Researcher: Which surface of phage protein GP46 does this antibody Fv cover? Here are the sequences, numbered sequentially along each chain.

Target: MDVLIDPTTADYAGQRITTLANAVYLRLKTPLGSYWADPTLGSRLHELQREKDLTRVYTLARQYAEQALVPLIEDGRAQRITVTATRLQPGRCLLHVSVVDQGGVEQIFTHHVKVA

Starting Fv: VH: EVQLLESGGGLVQPGGSLRLSCAASGFTFKDYDMSWVRQAPGKGLEWVSSIRYNGGDTYYADSVKGRFTISRDNSKNTLYLQMNSLRAEDTAVYYCARRGTPGGGPPTHMDVWGQGTTVTVSS VL: QAVLTQPASLSASPGASASLTCTLRSGFSVGLFSIYWYQQKPGSPPQYLLRYKYDSNKQQGSGVPSRFSGSKDASANAGILLISGLQSEDEADYYCMILPVSSRVFGGGTKLTVL

Structure prediction before any mutation:
């Protein structure tokens, strides 16, 4: 039967693209250490709600996001990751996350972080 | 059999330039990412630069960005490091090192190292 | 501020064990990184020993004896290289390394003396 499958990312490649987006989201959203099955899953971004130094908070947001995504580099799903943190509005940090996969394809993710 | 041999080190004045070479043998050079790592006298290891197997991407430590250029010639099985605007703190033994697995995969350990070539920057 | 801090020296007796620490700077979480270890003997280039992320995700370097092993101490934010059954040839400098997203970072090294 006709399933109009675009095989450029067949189920596997399409799952990889979806999995990468889900992996980035989960690694940034999940509090580090809160998932028993994978102690490396997560970030310290949730701690930034208590950080009072507004200049420091954007540096920490970038660092915490970078560290949370290191496992994607180590397991071969990403070859390069770039993170920038900017002020979206009072109490909100916007993370821009560029992930280049092993095939050289860049994907851009945004993630909102509640700060101070 | 798998060997890396650095050359081109020497004594140079601050502000000068040197070009290091690393000759590879005993493996398929064009399949491996390569790095330069340096070690100042009596000090520890410091990563300097890396280049992908096909020459497509290059990476530099902040301490050398804009002054050093890594390159490779896969037809000659040779890795290069062009060092410009040299400073006293660039004095070190410079090692070339091969990524521990072939292909364009993620960064990992360096499994084969050369013997190093000494660069001395002194007035 | 150094990203990786290692004690400058450590001494231990033949046959004993040595535990070499590699402490990550505040703001880095040891649980997120593979810790790579290298050995360097005087006059020689470094040699890769092993990588440790967690017990089911580690790698022994080619030809490296099983008496070399890695672990982590999460409460100290540190990677650990354990060398058991120390032999005189284990006297060397030992470096840890991590791979942040855009760089490679070595510790300052520990000189291990086997007395």
């Amino acid at each position: 039967m006709d399933v109009l499958i675009d095989p450029t990312t067949a189920d596997y490649a399409g799952q990889r693209i979806t999995t990468l987006a889900n992996a980035v989201y989960l690694r940034l959203k999940t509090p580090l250490g809160s998932y028993w099955a994978d102690p490396t899953l997560g970030s310290r971004l949730h701690e930034l709600q208590r950080e009072k130094d507004l200049t420091r908070v954007y540096t920490l947001a970038r660092q915490y996001a970078e560290q949370a995504l290191v496992p994607l580099i180590e397991d071969g799903r990403a070859q390069r990751i770039t993170v920038t943190a900017t002020r979206l509005q009072p109490g909100r940090c916007l993370l821009h996350v560029s992930v280049v996969d092993q095939g050289g394809v860049e994907q851009i993710f945004t993630h909102h972080v509640k700060v101070a | 059999e798998v060997q890396l041999l650095e050359s081109g080190g020497g004594l140079v004045q601050p502000g000068g330039s040197l070009r290091l070479s690393c000759a590879a043998s005993g493996f398929t050079f064009k399949d491996y990412d390569m790095s330069w790592v340096r070690q100042a006298p009596g000090k520890g290891l410091e990563w300097v630069s890396s280049i992908r197997y096909n020459g497509g991407d290059t990476y530099y430590a902040d301490s050398v960005k804009g002054r050093f250029t890594i390159s490779r010639d896969n037809s000659k099985n040779t890795l290069y490091l062009q060092m410009n605007s040299l400073r006293a703190e660039d004095t070190a033994v410079y090692y070339c090192a091969r990524r521990g697995t072939p292909g364009g995969g993620p960064p990992t350990h360096m499994d084969v190292w050369g013997q190093g070539t000494t660069v001395t920057v002194s007035s | 501020q150094a990203v990786l801090t290692q004690p400058a020296s450590l001494s231990a007796s033949p046959g004993a064990s040595a535990s070499l620490t590699c402490t990550l700077r505040s703001g880095f979480s040891v649980g997120l990184f593979s810790i790579y270890w290298y050995q360097q003997k005087p006059g020689s280039p470094p040699q890769y020993l092993l990588r440790y992320k967690y017990d089911s995700n580690k790698q022994q370097g080619s030809g490296v004896p099983s008496r070399f092993s890695g672990s982590k101490d999460a409460s100290a934010n540190a990677g650990i290289l354990l060398i058991s059954g120390l032999q005189s040839e284990d006297e060397a400098d030992y470096y840890c390394m991590i791979l942040p997203v855009s760089s490679r970072v070595f510790g300052g090294g520990t000189k291990l003396t086997v007395l």

Modeller: It covers one face of a helix, the strand that follows and nearby loops. The light chain lies along the helix, while the heavy chain meets the helix's end and the strand. All structures and binding outcomes here come from computation, not from measurement. Each variant is compared with the parent sequence, the best design up to that point.

Researcher: What does heavy T108H, in CDR-H3, do?

Modeller: Predicted binding is improved, and the mutation is kept. Threonine has no consistent contact, whereas histidine hydrogen-bonds to the backbone of target I73 and rests against E74, probably thanks to its longer reach. Heavy P107 leaves target I73, but heavy T58, Y59 and P106 gain contacts with target R80, Q79 and D75, respectively.

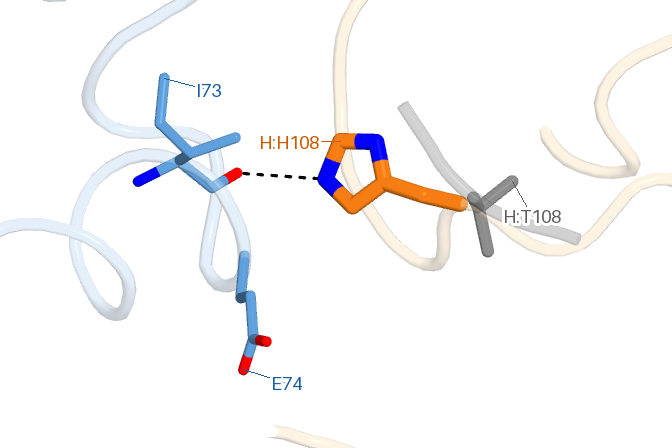
Heavy T108H beside target I73 and E74, with the old side chain gray, the new one orange and target residues blue. Throughout, dashed lines are the polar contacts of just the one model drawn; only those that persist from model to model count as bonds in the text.

Researcher: And heavy D57Q/light V101R, in CDR-H2 and CDR-L3?

Modeller: Predicted binding is sharply reduced, so the parent sequence stays. Heavy D57 normally forms a salt bridge with target R80, and light V101 nestles against target E66, V70 and I81. The variant cannot be placed reliably. A long, charged arginine may fit that largely nonpolar patch poorly, though neither mutation is isolated.

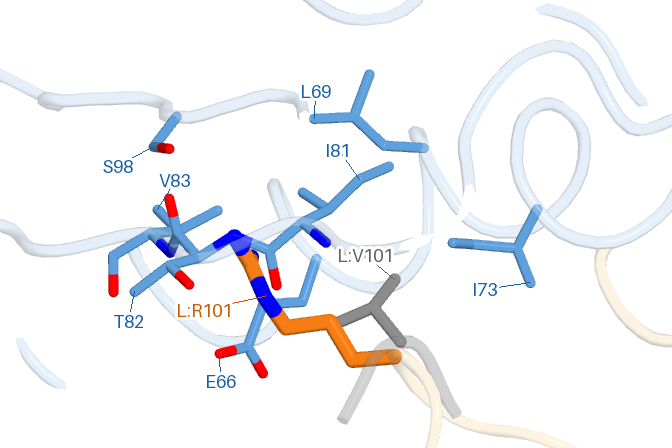
Light V101R overlaid on the parent's pose, near target E66, I73 and I81.

Researcher: How does light G31A fare in CDR-L1?

Modeller: It is expected to be a stronger binder and becomes the parent sequence. Glycine grazes target T40, and alanine also brushes target L32 and P39. Light L32 gains target A68, and light Y36 hydrogen-bonds to target E74 as light S34 loses its backbone bond there. With so little direct contact, the methyl group may act by steadying the loop.

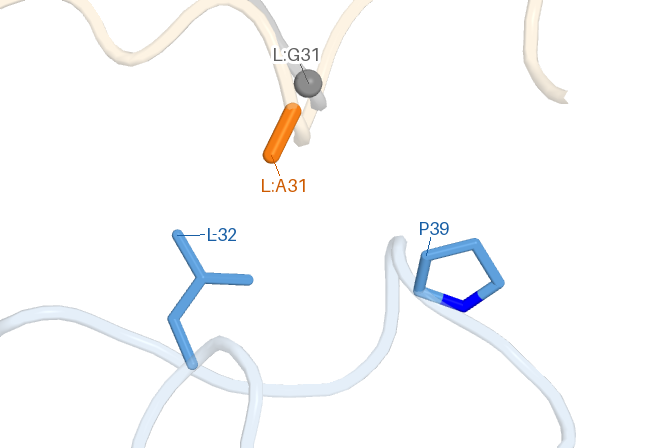
Light G31A beside target L32 and P39.

Researcher: What about light F28T in the same loop?

Modeller: Predicted binding is essentially unchanged, and phenylalanine stays. Both side chains lie against target Q67, which suggests this contact needs no aromatic ring.

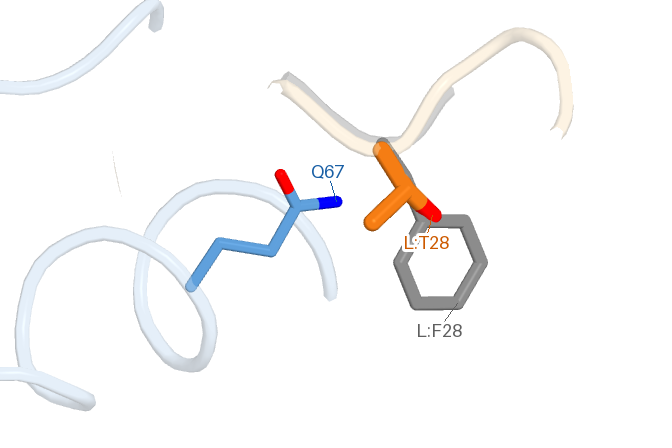
Light F28T next to target Q67.

Researcher: What happens with light Y54K, in CDR-L2?

Modeller: This variant is expected to be a much weaker binder and is dropped. Tyrosine leans on target P39 and T40, while lysine instead forms a salt bridge with target D38. The heavy chain gains contacts, but light L32 and K53 lose target T40, and light Y36 loses its bond to target E74. The new charge pair may pull the light chain out of position.

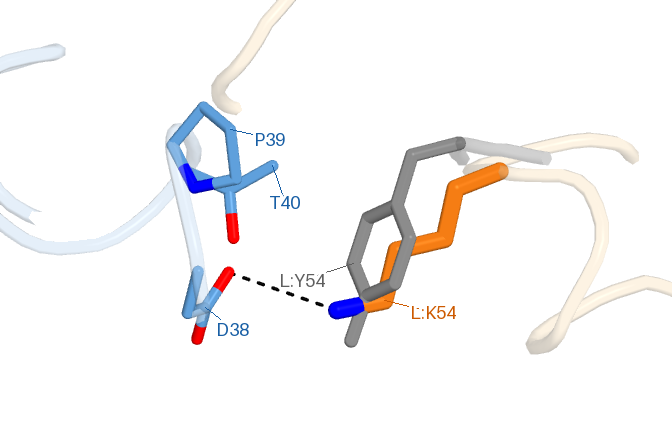
Light Y54K with target D38, P39 and T40.

Researcher: And heavy P106Y, in CDR-H3?

Modeller: Predicted binding is reduced, so proline remains. It touches target D75, and tyrosine reaches both E74 and D75. Light S34 regains its backbone bond to target E74, while light Y36 loses its bond there. These contacts don't clearly explain the decline, but proline's rigidity may help shape the loop.

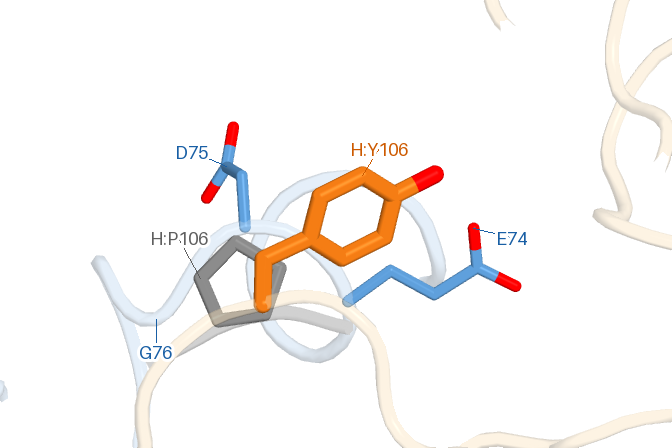
Heavy P106Y beside target E74, D75 and G76.

Researcher: What comes of heavy K30S/P107Y, in CDR-H1 and CDR-H3?

Modeller: The pair improves predicted binding, and both carry forward. Neither old residue has a lasting contact, nor does the serine. Heavy Y107 lies against target E74 and bonds to it backbone to backbone. Light L99 also meets that glutamate, while heavy H108 loses a bond to its backbone. The tyrosine is the visible change at the interface, but its contribution is not isolated.

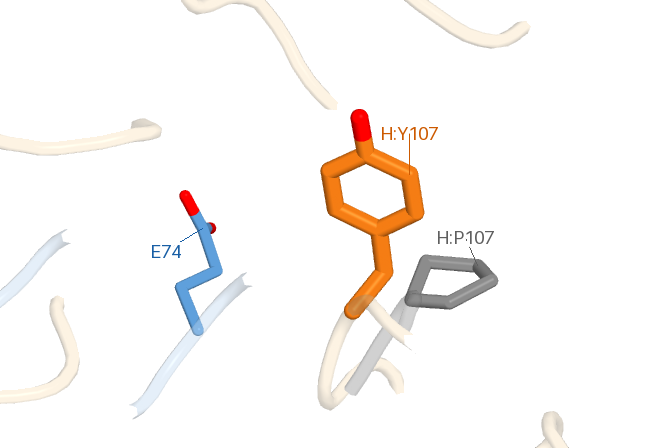
Heavy P107Y next to target E74.

Researcher: How about heavy R52V/light L32H/light K53T, across CDR-H2, CDR-L1 and CDR-L2?

Modeller: A far weaker binder is expected, and none is kept. In the parent sequence, heavy R52 hydrogen-bonds to target Q79, light L32 sits among target L32, T40, Q67 and A68, and light K53 touches target T40 and pairs with E74. The variant has no dependable pose. Disturbing polar and nonpolar contacts together may be too much, but the blame cannot be divided.

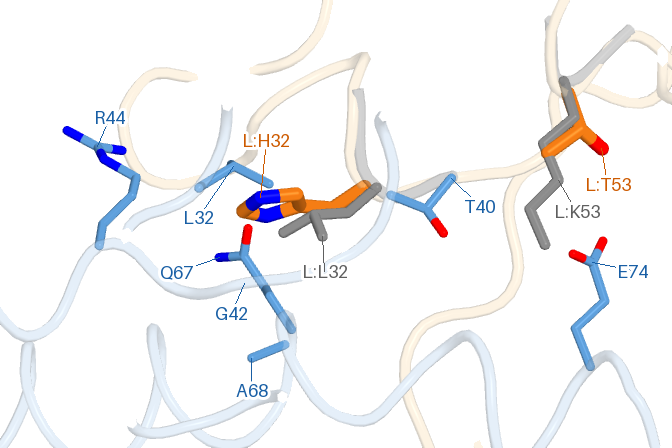
Light L32H/K53T overlaid on the parent's pose, near target L32, T40, Q67, A68 and E74.

Researcher: What does light Y54T do?

Modeller: It leaves predicted binding about the same, and the parent sequence stands. Threonine gives up the packing against target P39 and only skims T40. Light L32 loses target T40 too, while heavy R52 gains a bond to the backbone of target Q102. The ring seems dispensable, so the Y54K penalty probably comes from lysine itself.

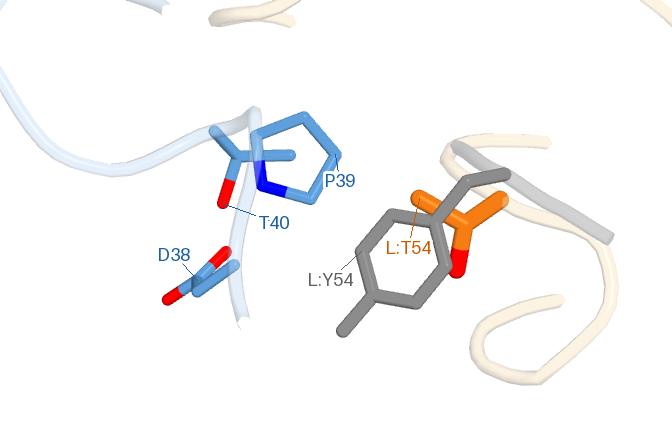
Light Y54T with target D38, P39 and T40.

Researcher: And heavy T58N/heavy Y107V/light R51K, in CDR-H2, CDR-H3 and the framework?

Modeller: Predicted binding is greatly reduced, and all are set aside. The backbone bond from heavy T58 to target R80 disappears, as do heavy Y107's hold on target E74 and light R51's faint contact with it. Light Y36 and L99 also let go of that glutamate. Losing so much around one residue plausibly matters, though no single mutation is shown to be responsible.

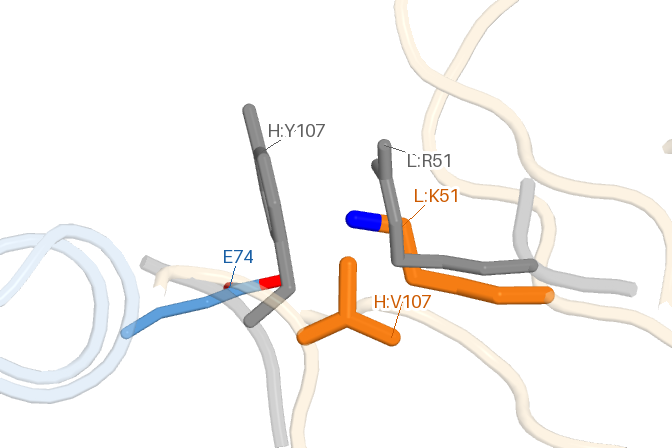
Heavy Y107V/light R51K around target E74.

Researcher: How does light L32D/S34G fare, in CDR-L1?

Modeller: It is expected to be a much weaker binder, so the parent sequence is retained. No trustworthy pose emerges. Aspartate would put a charge where leucine meets nonpolar target L32 and A68, and glycine removes the hydroxyl that bonds to target E74. Either could contribute.

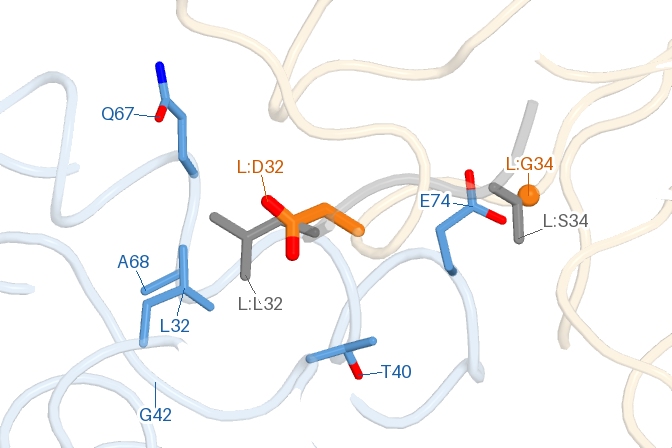
Light L32D/S34G overlaid on the parent's pose, near target L32, Q67, A68 and E74.

Researcher: What about heavy D57G/light G27E/light L32V?

Modeller: Predicted binding is roughly unchanged, and the mutations are not adopted. Heavy G57 loses the salt bridge to target R80. Light E27 keeps the backbone bond to target Q67, and light S26 gains one to target R44. Light V32 still touches target L32, with V70 and P71 replacing its other partners. A smaller hydrophobic residue and a missing salt bridge seem tolerable, although gains could mask losses.

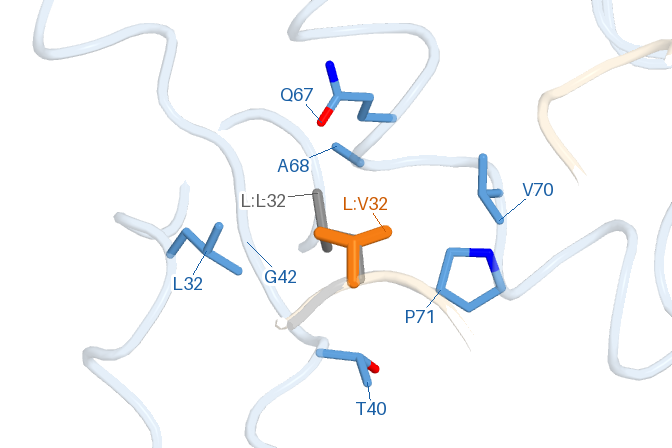
Light L32V among target L32, Q67, A68, V70 and P71.

Researcher: And light K53Y/Y54T/P100T, in CDR-L2 and CDR-L3?

Modeller: Predicted binding is improved, and all three enter the parent sequence. Light Y53 gives up lysine's salt bridge with target E74 but stays against T40 and adds a hydrogen bond to it. Light T54 only grazes target T40, and light T100, like the proline, hardly reaches target V70.

Elsewhere, light S26, Y36 and V101 gain contacts with target R44, E74 and I73, respectively. Heavy H108 and light S34 lose target E74, and light L32 loses target T40. Since Y54T alone is neutral, the benefit probably involves the other mutations or the combination.

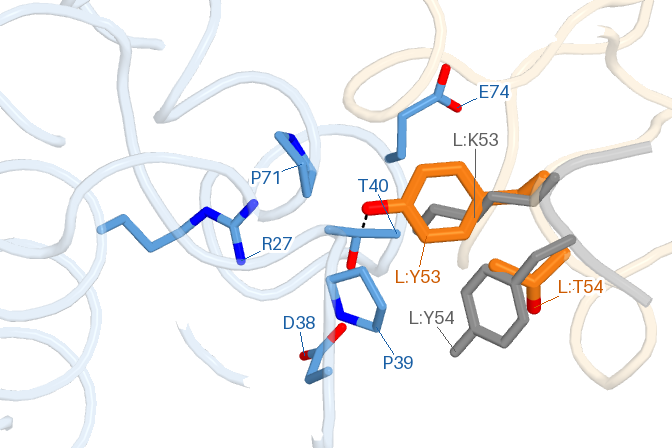
Light K53Y/Y54T near target P39, T40 and E74.

Researcher: What happens with heavy D57E?

Modeller: Neither a stronger nor a weaker binder is expected, so aspartate stays. Glutamate preserves the salt bridge to target R80 and adds packing against Q79 and R80, while light S26 loses its bond to target R44. Either acid appears to fit.

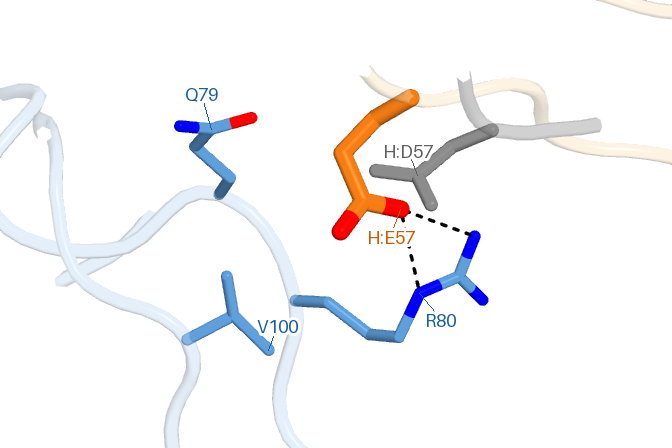
Heavy D57E beside target Q79 and R80.

Researcher: And heavy R52H?

Modeller: Predicted binding holds about level, and arginine is retained. Both residues touch target Q79 and hydrogen-bond to it, so histidine seems able to do the same job.

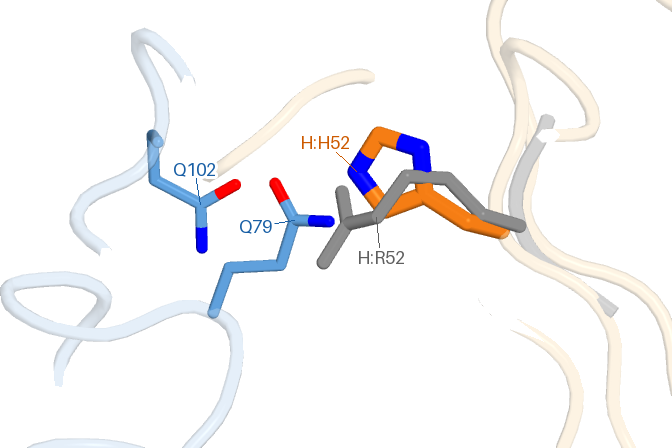
Heavy R52H near target Q79 and Q102.

Researcher: Which design comes out best overall?

Modeller: The one carrying heavy K30S/P107Y/T108H and light G31A/K53Y/Y54T/P100T. It is expected to be a much stronger binder than the start, and its interface is predicted with confidence.

Final Fv: VH: EVQLLESGGGLVQPGGSLRLSCAASGFTFSDYDMSWVRQAPGKGLEWVSSIRYNGGDTYYADSVKGRFTISRDNSKNTLYLQMNSLRAEDTAVYYCARRGTPGGGPYHHMDVWGQGTTVTVSS VL: QAVLTQPASLSASPGASASLTCTLRSGFSVALFSIYWYQQKPGSPPQYLLRYYTDSNKQQGSGVPSRFSGSKDASANAGILLISGLQSEDEADYYCMILTVSSRVFGGGTKLTVL

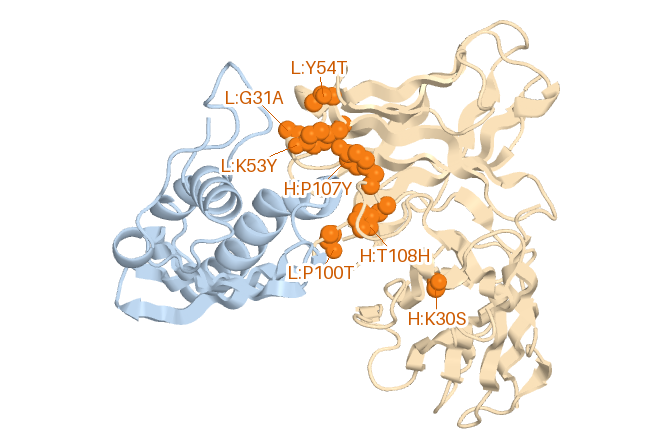
The whole final complex, with the target pale blue, the binder pale orange and side chains that differ from the start as orange spheres.

Researcher: So what does this target want from a binder?

Modeller: The predictions favor surrounding the helix end at target I73, E74 and D75. That means proline at heavy 106, rings at heavy 107 and 108, and a hydrogen-bonding tyrosine at light 36. Along the helix, they favor nonpolar side chains at light 32, 33, 99 and 101, alanine over glycine at light 31, and CDR-L1 backbone bonds to target Q67.

Target T40 suits tyrosine at light 53, at least in combination. The strand at target Q79 and R80 takes hydrogen bonds from heavy T58 and Y59, and accepts arginine or histidine at heavy 52 and either acid at heavy 57.

The predictions disfavor lysine at light 54 and tyrosine at heavy 106. Less certainly, because the evidence comes from combined mutations, they argue against polar or charged residues at light 32 and 101, and against stripping away the contacts around target E74.